Q: A glutamate sits in a loop of this target, just ahead of a glycine and a proline. The protein is a bacterial DUF2914 domain-containing protein, and the binder is a nanobody, numbered sequentially along its chain.

Target: MRVEEIGEAVEVIALFHSGRLSPLKFRWRENVYRVMRIQGGWTTDEGLTRYHHFAVVAEGPDVYELSYNERGHDWRIEKVSLVG

Starting nanobody: EVQLVESGGGVVQPGGSLRLSCVASRITISKSRMAWYRQTPGNQRDWLATITKEDEAYYADSVKGRFTVSRDNAKNTVYLQMNSLRPEDTALYYCRDMREDYWGQGTLVTVSS

Folding the sequences together gives this model.
């Protein structure tokens, strides 16, 4: 397994339901990825800004780390874990 | 406007084979990641297979070893070869262009004796 650091802005459609945020699909480098499973979630803080992180599996074996900026309401793809 | 048209579905006995086709128009499939899904009534669409621009193929565990995705860029067509079919493979099968997130109308596969 190889991890690539990305750090790019992405467009995300997400669901806020019952106090939980869940990414449903994201557009990255000309492709729309549909989230098939969320493997994990965690938070980090930078100063007063909280980020919500999601490790997601889409259409394939790779795992994508998405982050949501709670202050700015924007999403990024931080890492891709390549299975191979 | 992009169109994806699936065909090749039908009724087959368990253990049988079918080859599905997805003919694309207004997109060039050689530049897209293409995927196959299936759906049963009352359920979400399940991802089955993806083929990349580089012809790398990925499969869901439920179909790995039985299904093969391929394409013919000259015919602008993606295929799904389905072998060793089981009754649980009965579903409506969809082709998807991941670049523009377009879907076909689906083709029905029924596996029953």
């Amino acid at each position: 397994m190889r991890v690539e650091e990305i750090g790019e802005a992405v467009e995300v459609i997400a669901l806020f339901h019952s106090g939980r945020l869940s990414p449903l699909k994201f557009r990255w480098r000309e492709n729309v990825y549909r989230v098939m499973r969320i493997q994990g979630g965690w938070t980090t803080d930078e100063g007063l800004t909280r980020y919500h992180h999601f490790a997601v599996v889409a259409e394939g074996p790779d795992v994508y780390e998405l982050s949501y900026n709670e202050r700015g309401h924007d999403w990024r793809i931080e890492k891709v874990s390549l299975v191979g | 406007e992009v169109q994806l048209v699936e065909s090749g579905g039908g009724v087959v006995q368990p253990g049988g084979s079918l080859r599905l086709s997805c003919v694309a128009s207004r997109i060039t499939i050689s530049k897209s990641r293409m995927a196959w899904y299936r759906q049963t009534p009352g359920n979400q669409r399940d991802w089955l297979a993806t083929i990349t621009k580089e012809d790398e193929a990925y499969y869901a565990d439920s179909v790995k070893g039985r299904f093969t995705v391929s394409r013919d860029n000259a015919k602008n067509t993606v295929y799904l070869q389905m072998n060793s079919l089981r009754p649980e493979d009965t579903a409506l099968y969809y082709c998807r262009d991941m670049r523009e997130d377009y879907w076909g109308q689906g083709t029905l596969v029924t596996v029953s004796s």

How do they meet?

A: That glutamate, Glu59, lies against the binder's Tyr37 and Trp47, while CDR3 runs along the target strand carrying Val32 and Arg34. Every structure and binding effect here is computed, not measured.

Q: The first mutant changes binder Lys31 to Tyr and Arg33 to Pro in CDR1. Lys31 has no steady contact, and Arg33 touches target Asn31. How does binding shift, if at all?

A: Predicted binding shifts downward, and the mutant cannot be placed with confidence. Proline may distort the loop, but the two substitutions cannot be separated.

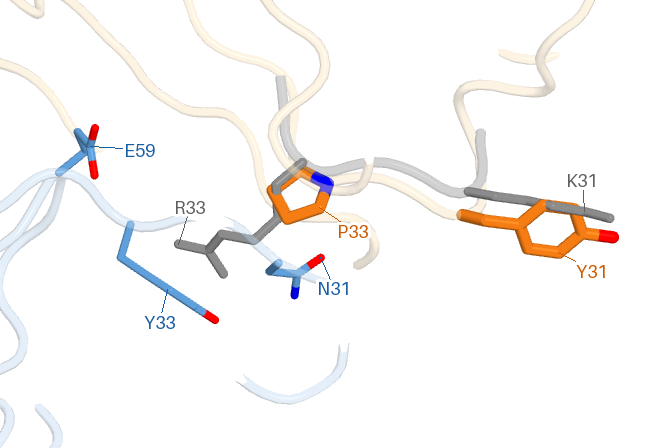
Lys31 to Tyr and Arg33 to Pro near target Asn31, Tyr33 and Glu59, with old side chains gray, new ones orange and target residues blue. These views use one predicted model apiece and draw its polar contacts as dashes; some don't hold up in repeat predictions, and the text doesn't count them.

Q: Arg96 in CDR3 hydrogen-bonds to the target's Val32 backbone and pairs with Glu59, while lying against the like-charged Arg34. Would Arg96 to Lys bind weaker or stronger?

A: Weaker, by prediction, with no reliable pose. Lysine may keep the repulsion while offering less hydrogen bonding.

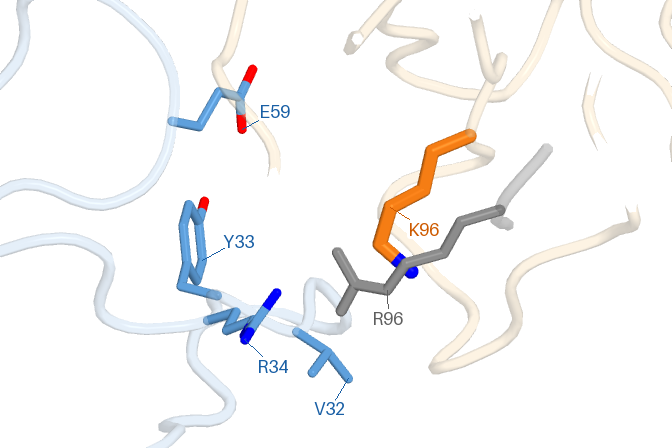
Arg96 to Lys near target Val32, Arg34 and Glu59.

Q: Does Arg96 to Tyr, replacing those same contacts, lose affinity?

A: No, it gains predicted affinity and becomes the parent sequence. Tyr96 rests against target Arg34 and hydrogen-bonds to it. A neutral ring probably suits that positive neighbor well enough to outweigh the lost salt bridge.

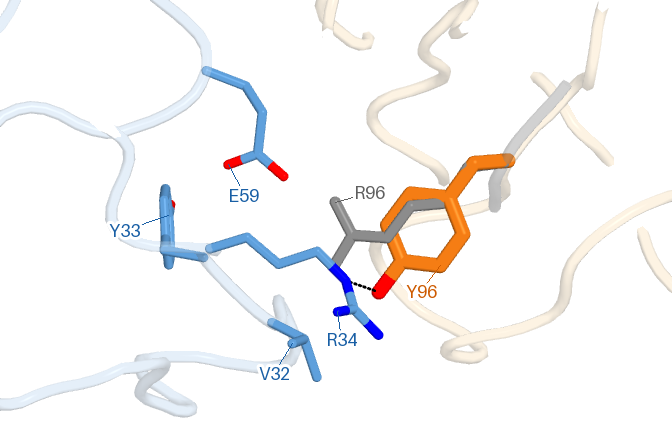
Arg96 to Tyr near target Val32, Arg34 and Glu59.

Q: Thr50 in CDR2 hydrogen-bonds to the target's Glu59 backbone. Would skipping Thr50 to Ile mean missing a better binder?

A: No, it is predicted to bind about the same, so the parent stays. Isoleucine leans on Glu59, apparently an even trade for the hydrogen bond.

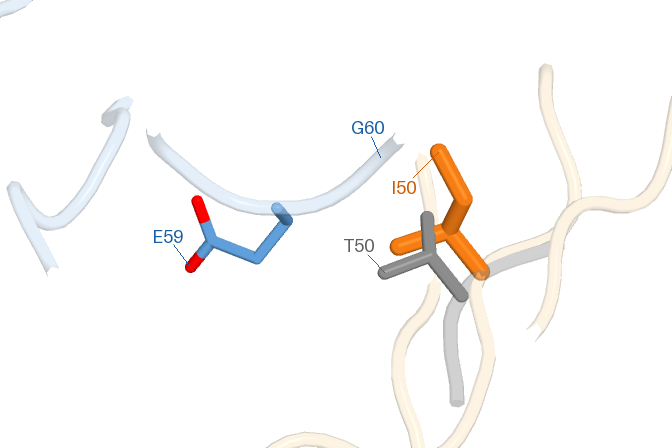
Thr50 to Ile beside target Glu59 and Gly60.

Q: Met98 in CDR3 pairs backbone to backbone with target Val32 and touches Tyr33 and Glu59. Would Met98 to Ser make the binder worse or better?

A: Better in the model, and it is carried forward. Serine keeps the backbone pairing, while binder Arg33 leaves Asn31 to hydrogen-bond with the target backbone at Ala58 and Glu59. The smaller side chain probably makes room for the arginine.

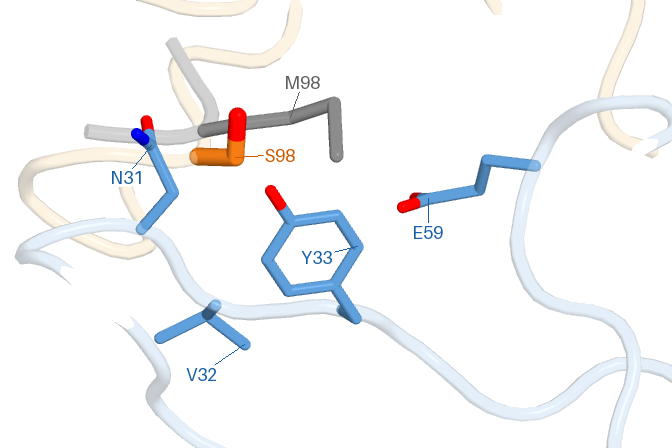
Met98 to Ser near target Val32, Tyr33 and Glu59.

Q: Tyr58 in CDR2 lies over target Gly60 and Pro61. Does Tyr58 to Leu undermine what the parent does well?

A: Yes, predicted binding falls. Leucine finds no steady contact, and hydrogen bonds from binder Arg33 and Tyr37 to that loop disappear. The flat ring may hold the loop in position.

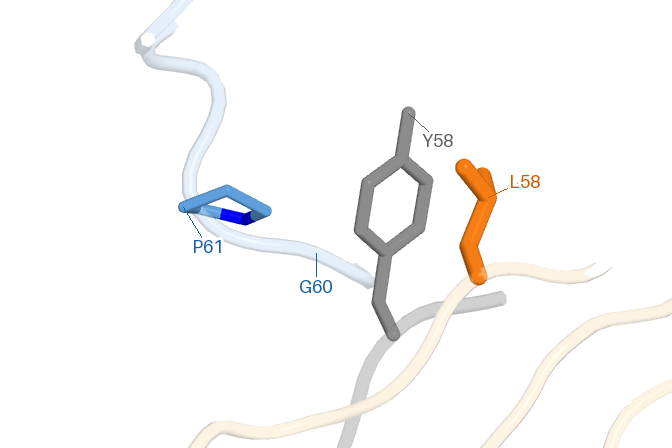
Tyr58 to Leu beside target Gly60 and Pro61.

Q: Binder Arg33 now touches target Tyr33, bonds to the loop backbone and forms a salt bridge with Glu59. How does binding shift with Arg33 to Lys?

A: Predicted binding hardly shifts, and arginine stays. Lysine keeps the salt bridge and hydrogen-bonds to target Asn31 and Val32 instead of the loop. A long, positive side chain may be what matters.

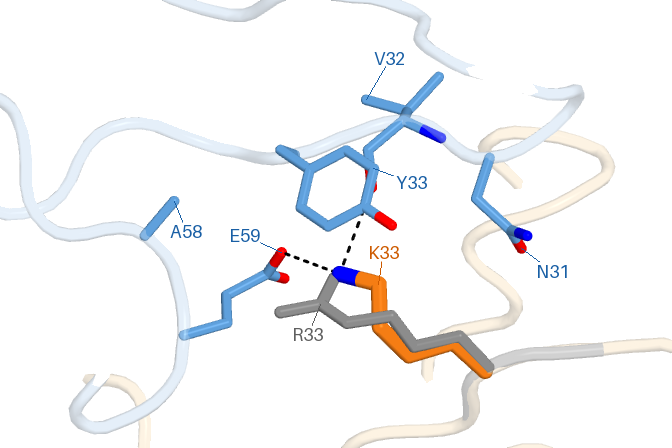
Arg33 to Lys among target Asn31, Val32, Tyr33, Ala58 and Glu59.

Q: Ser98 pairs with the target's Val32 backbone, while Arg99 bonds to Arg27 through the backbone and forms a salt bridge with Glu30. Would Ser98 to His with Arg99 to Trp bind weaker or stronger?

A: Much weaker, the model suggests. Histidine adds contacts with Asn31 and Glu59, but binder Arg33 loses its backbone bonds to the loop, and tryptophan gives up the Glu30 salt bridge. Crowding, lost charge or both could be responsible.

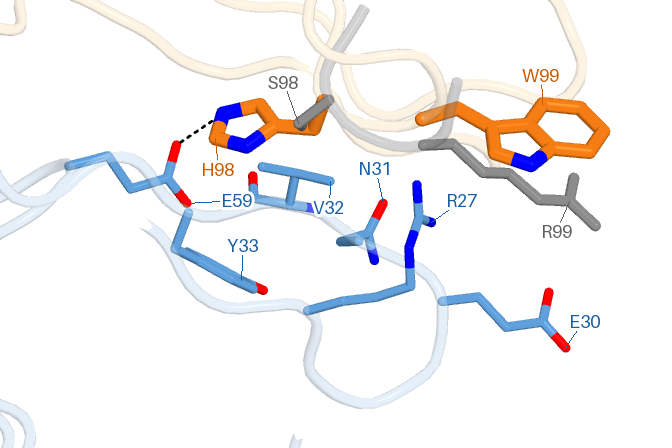
Ser98 to His and Arg99 to Trp near target Arg27, Glu30, Val32 and Glu59.

Q: Ser32 in CDR1 only grazes target Asn31, and Thr50 still bonds to the Glu59 backbone. Does Ser32 to Asn with Thr50 to Ile lose affinity?

A: No, computed affinity rises, and both enter the parent sequence. Ile50 rests on Glu59, Asn32 has no steady contact, and Ser98 gains a hydrogen bond to the target's Val32 backbone. Ile50 alone made little difference in an earlier parent, so the source of the gain is unclear.

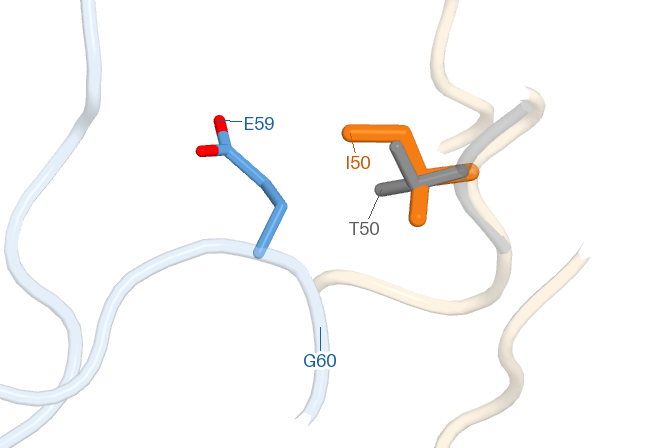
Thr50 to Ile beside target Glu59 and Gly60.

Q: Lys53 in CDR2 makes no lasting contact, and Tyr96 lies against target Arg34. Would skipping Lys53 to Ser with Tyr96 to Arg mean missing a better binder?

A: No, predicted binding declines sharply. Ser53 stays clear of the target. Arg96 regains the Glu59 salt bridge but again puts positive charge beside Arg34, the likelier cause.

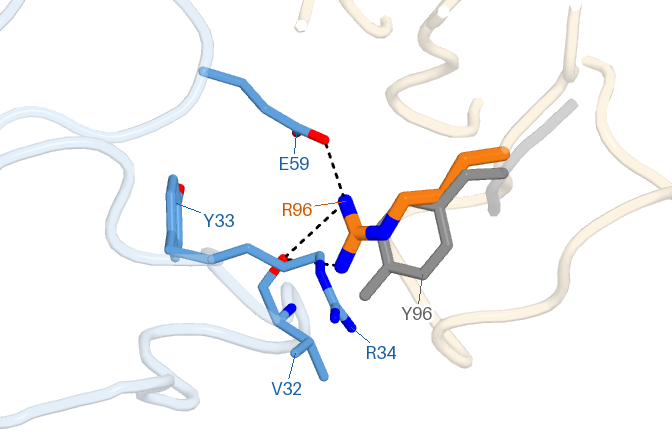
Tyr96 to Arg near target Val32, Arg34 and Glu59.

Q: Binder Arg33 bridges target Val32 and Glu59, while Asp101 in CDR3 touches Val32 and forms salt bridges with Lys25 and Arg34. Would Arg33 to His with Asp101 to Glu be worse or better?

A: Far worse, as modelled. Histidine touches only Asn31, losing the Glu59 salt bridge. The longer glutamate keeps Lys25 but swaps Arg34 for Arg27. Either change could account for the drop.

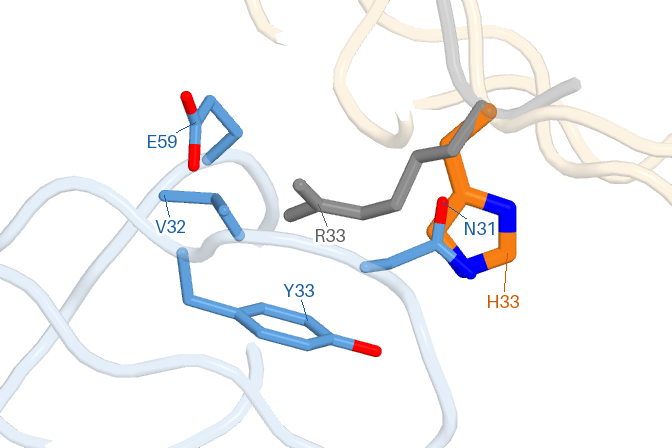
Arg33 to His near target Asn31, Val32, Tyr33 and Glu59.

Q: Does Tyr96 to Arg alone, removing the ring beside target Arg34, undermine the parent?

A: Yes, severely, according to the prediction, so this substitution needs no help from Ser53. Arg96 reaches the Val32 backbone and Glu59, while binder Arg33 loses its bond to Val32. It probably both repels Arg34 and competes with Arg33.

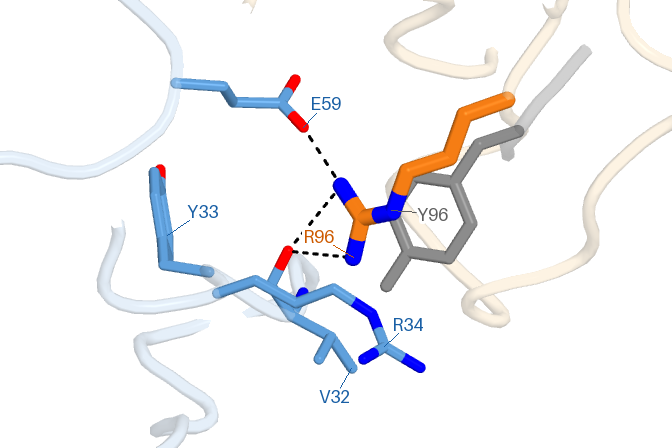
Tyr96 to Arg near target Val32, Arg34 and Glu59.

Q: Tyr58 now rests on target Pro61. How does binding shift with Tyr58 to Ile?

A: Steeply downward, in the model. Isoleucine just brushes Pro61, and binder Arg33 loses its bonds to the Val32 and Glu59 backbones. As with leucine, a greasy side chain seems a poor stand-in for a ring against proline.

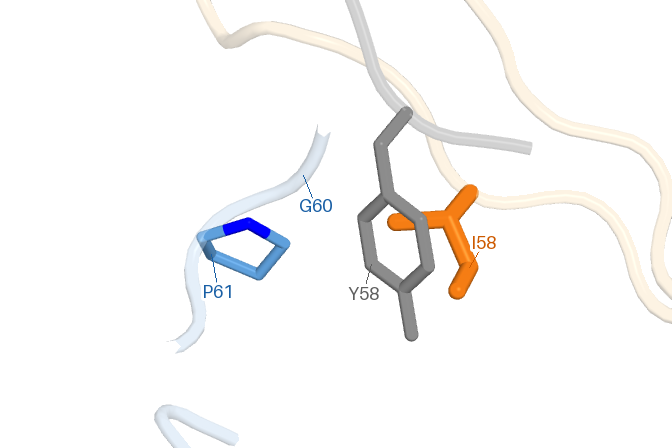
Tyr58 to Ile beside target Gly60 and Pro61.

Q: Would Tyr58 to Arg, at that same Pro61 contact, bind weaker or stronger?

A: It is predicted to be much weaker. Arginine forms a salt bridge with target Asp62 but leaves Pro61, and binder Arg33 and Tyr37 lose hydrogen bonds to Glu59. The new charge pair apparently cannot replace the ring's support.

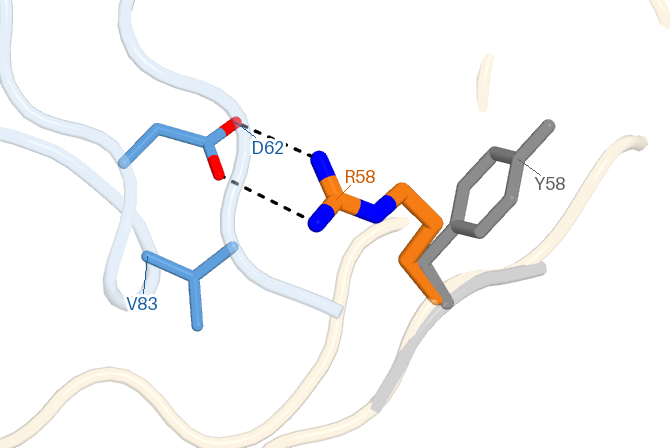
Tyr58 to Arg near target Asp62 and Val83, with the old binder laid onto the new pose.

Q: Tyr96 and Asp101 both engage target Arg34, and Asp101 also reaches Lys25 and Val32. Does Tyr96 to Arg with Asp101 to Glu lose affinity?

A: Yes, much predicted affinity is lost, and no trustworthy pose emerges. Arg96 alone is already costly, so the glutamate's share is unknown.

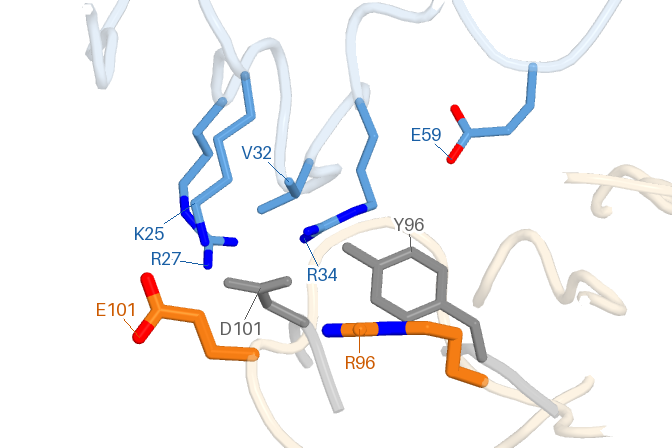
Tyr96 to Arg and Asp101 to Glu, laid onto the parent's pose near target Lys25, Arg27, Arg34 and Glu59.

Q: Binder Arg33 pairs with target Glu59, and Tyr96 flanks Arg34. Would skipping Arg33 to Gln with Tyr96 to Asp mean missing a better binder?

A: No, computed binding drops a long way, and the pose is too uncertain to read. Aspartate might seem a match for Arg34, but it would also sit near Glu59, which loses its positive partner. Neither substitution can be blamed alone.

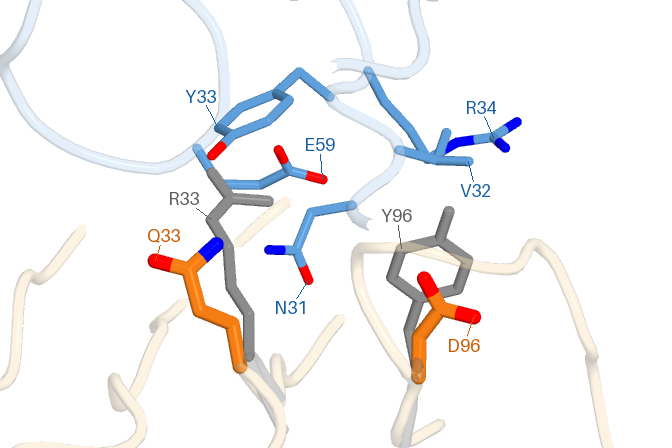
Arg33 to Gln and Tyr96 to Asp, laid onto the parent's pose near target Val32, Arg34 and Glu59.

Q: Which design comes out best overall?

A: The one carrying Ser32 to Asn, Thr50 to Ile, Arg96 to Tyr and Met98 to Ser. It is predicted to bind far better than the start, with moderate confidence in the interface.

Final nanobody: EVQLVESGGGVVQPGGSLRLSCVASRITISKNRMAWYRQTPGNQRDWLAIITKEDEAYYADSVKGRFTVSRDNAKNTVYLQMNSLRPEDTALYYCYDSREDYWGQGTLVTVSS

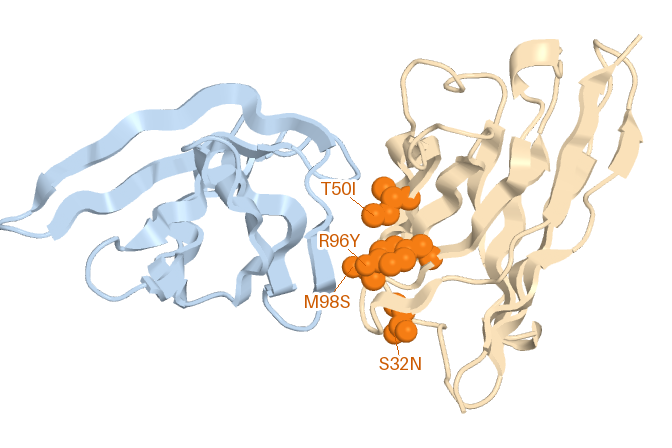
The final complex, with the target pale blue, the binder pale orange and the changed side chains as orange spheres.

Q: What does this target want from a binder?

A: The predictions favor a long, positive side chain at binder position 33, arginine or lysine, to meet target Glu59, with Tyr37, Trp47 and Ile50 gathered around that glutamate. They favor a small residue at 98, leaving room while its backbone pairs with target Val32. Tyrosine is preferred at 96, against target Arg34, and at 58, against Pro61.

The best design also keeps Arg99 for target Glu30, Asp101 for Lys25 and Arg34, and Trp103 against Arg34, though none is tested alone. The predictions argue against positive charge at 96, against replacing the ring at 58 and, less certainly, against bulk at 98. A new salt bridge is no guarantee of improvement when it displaces a well-placed ring.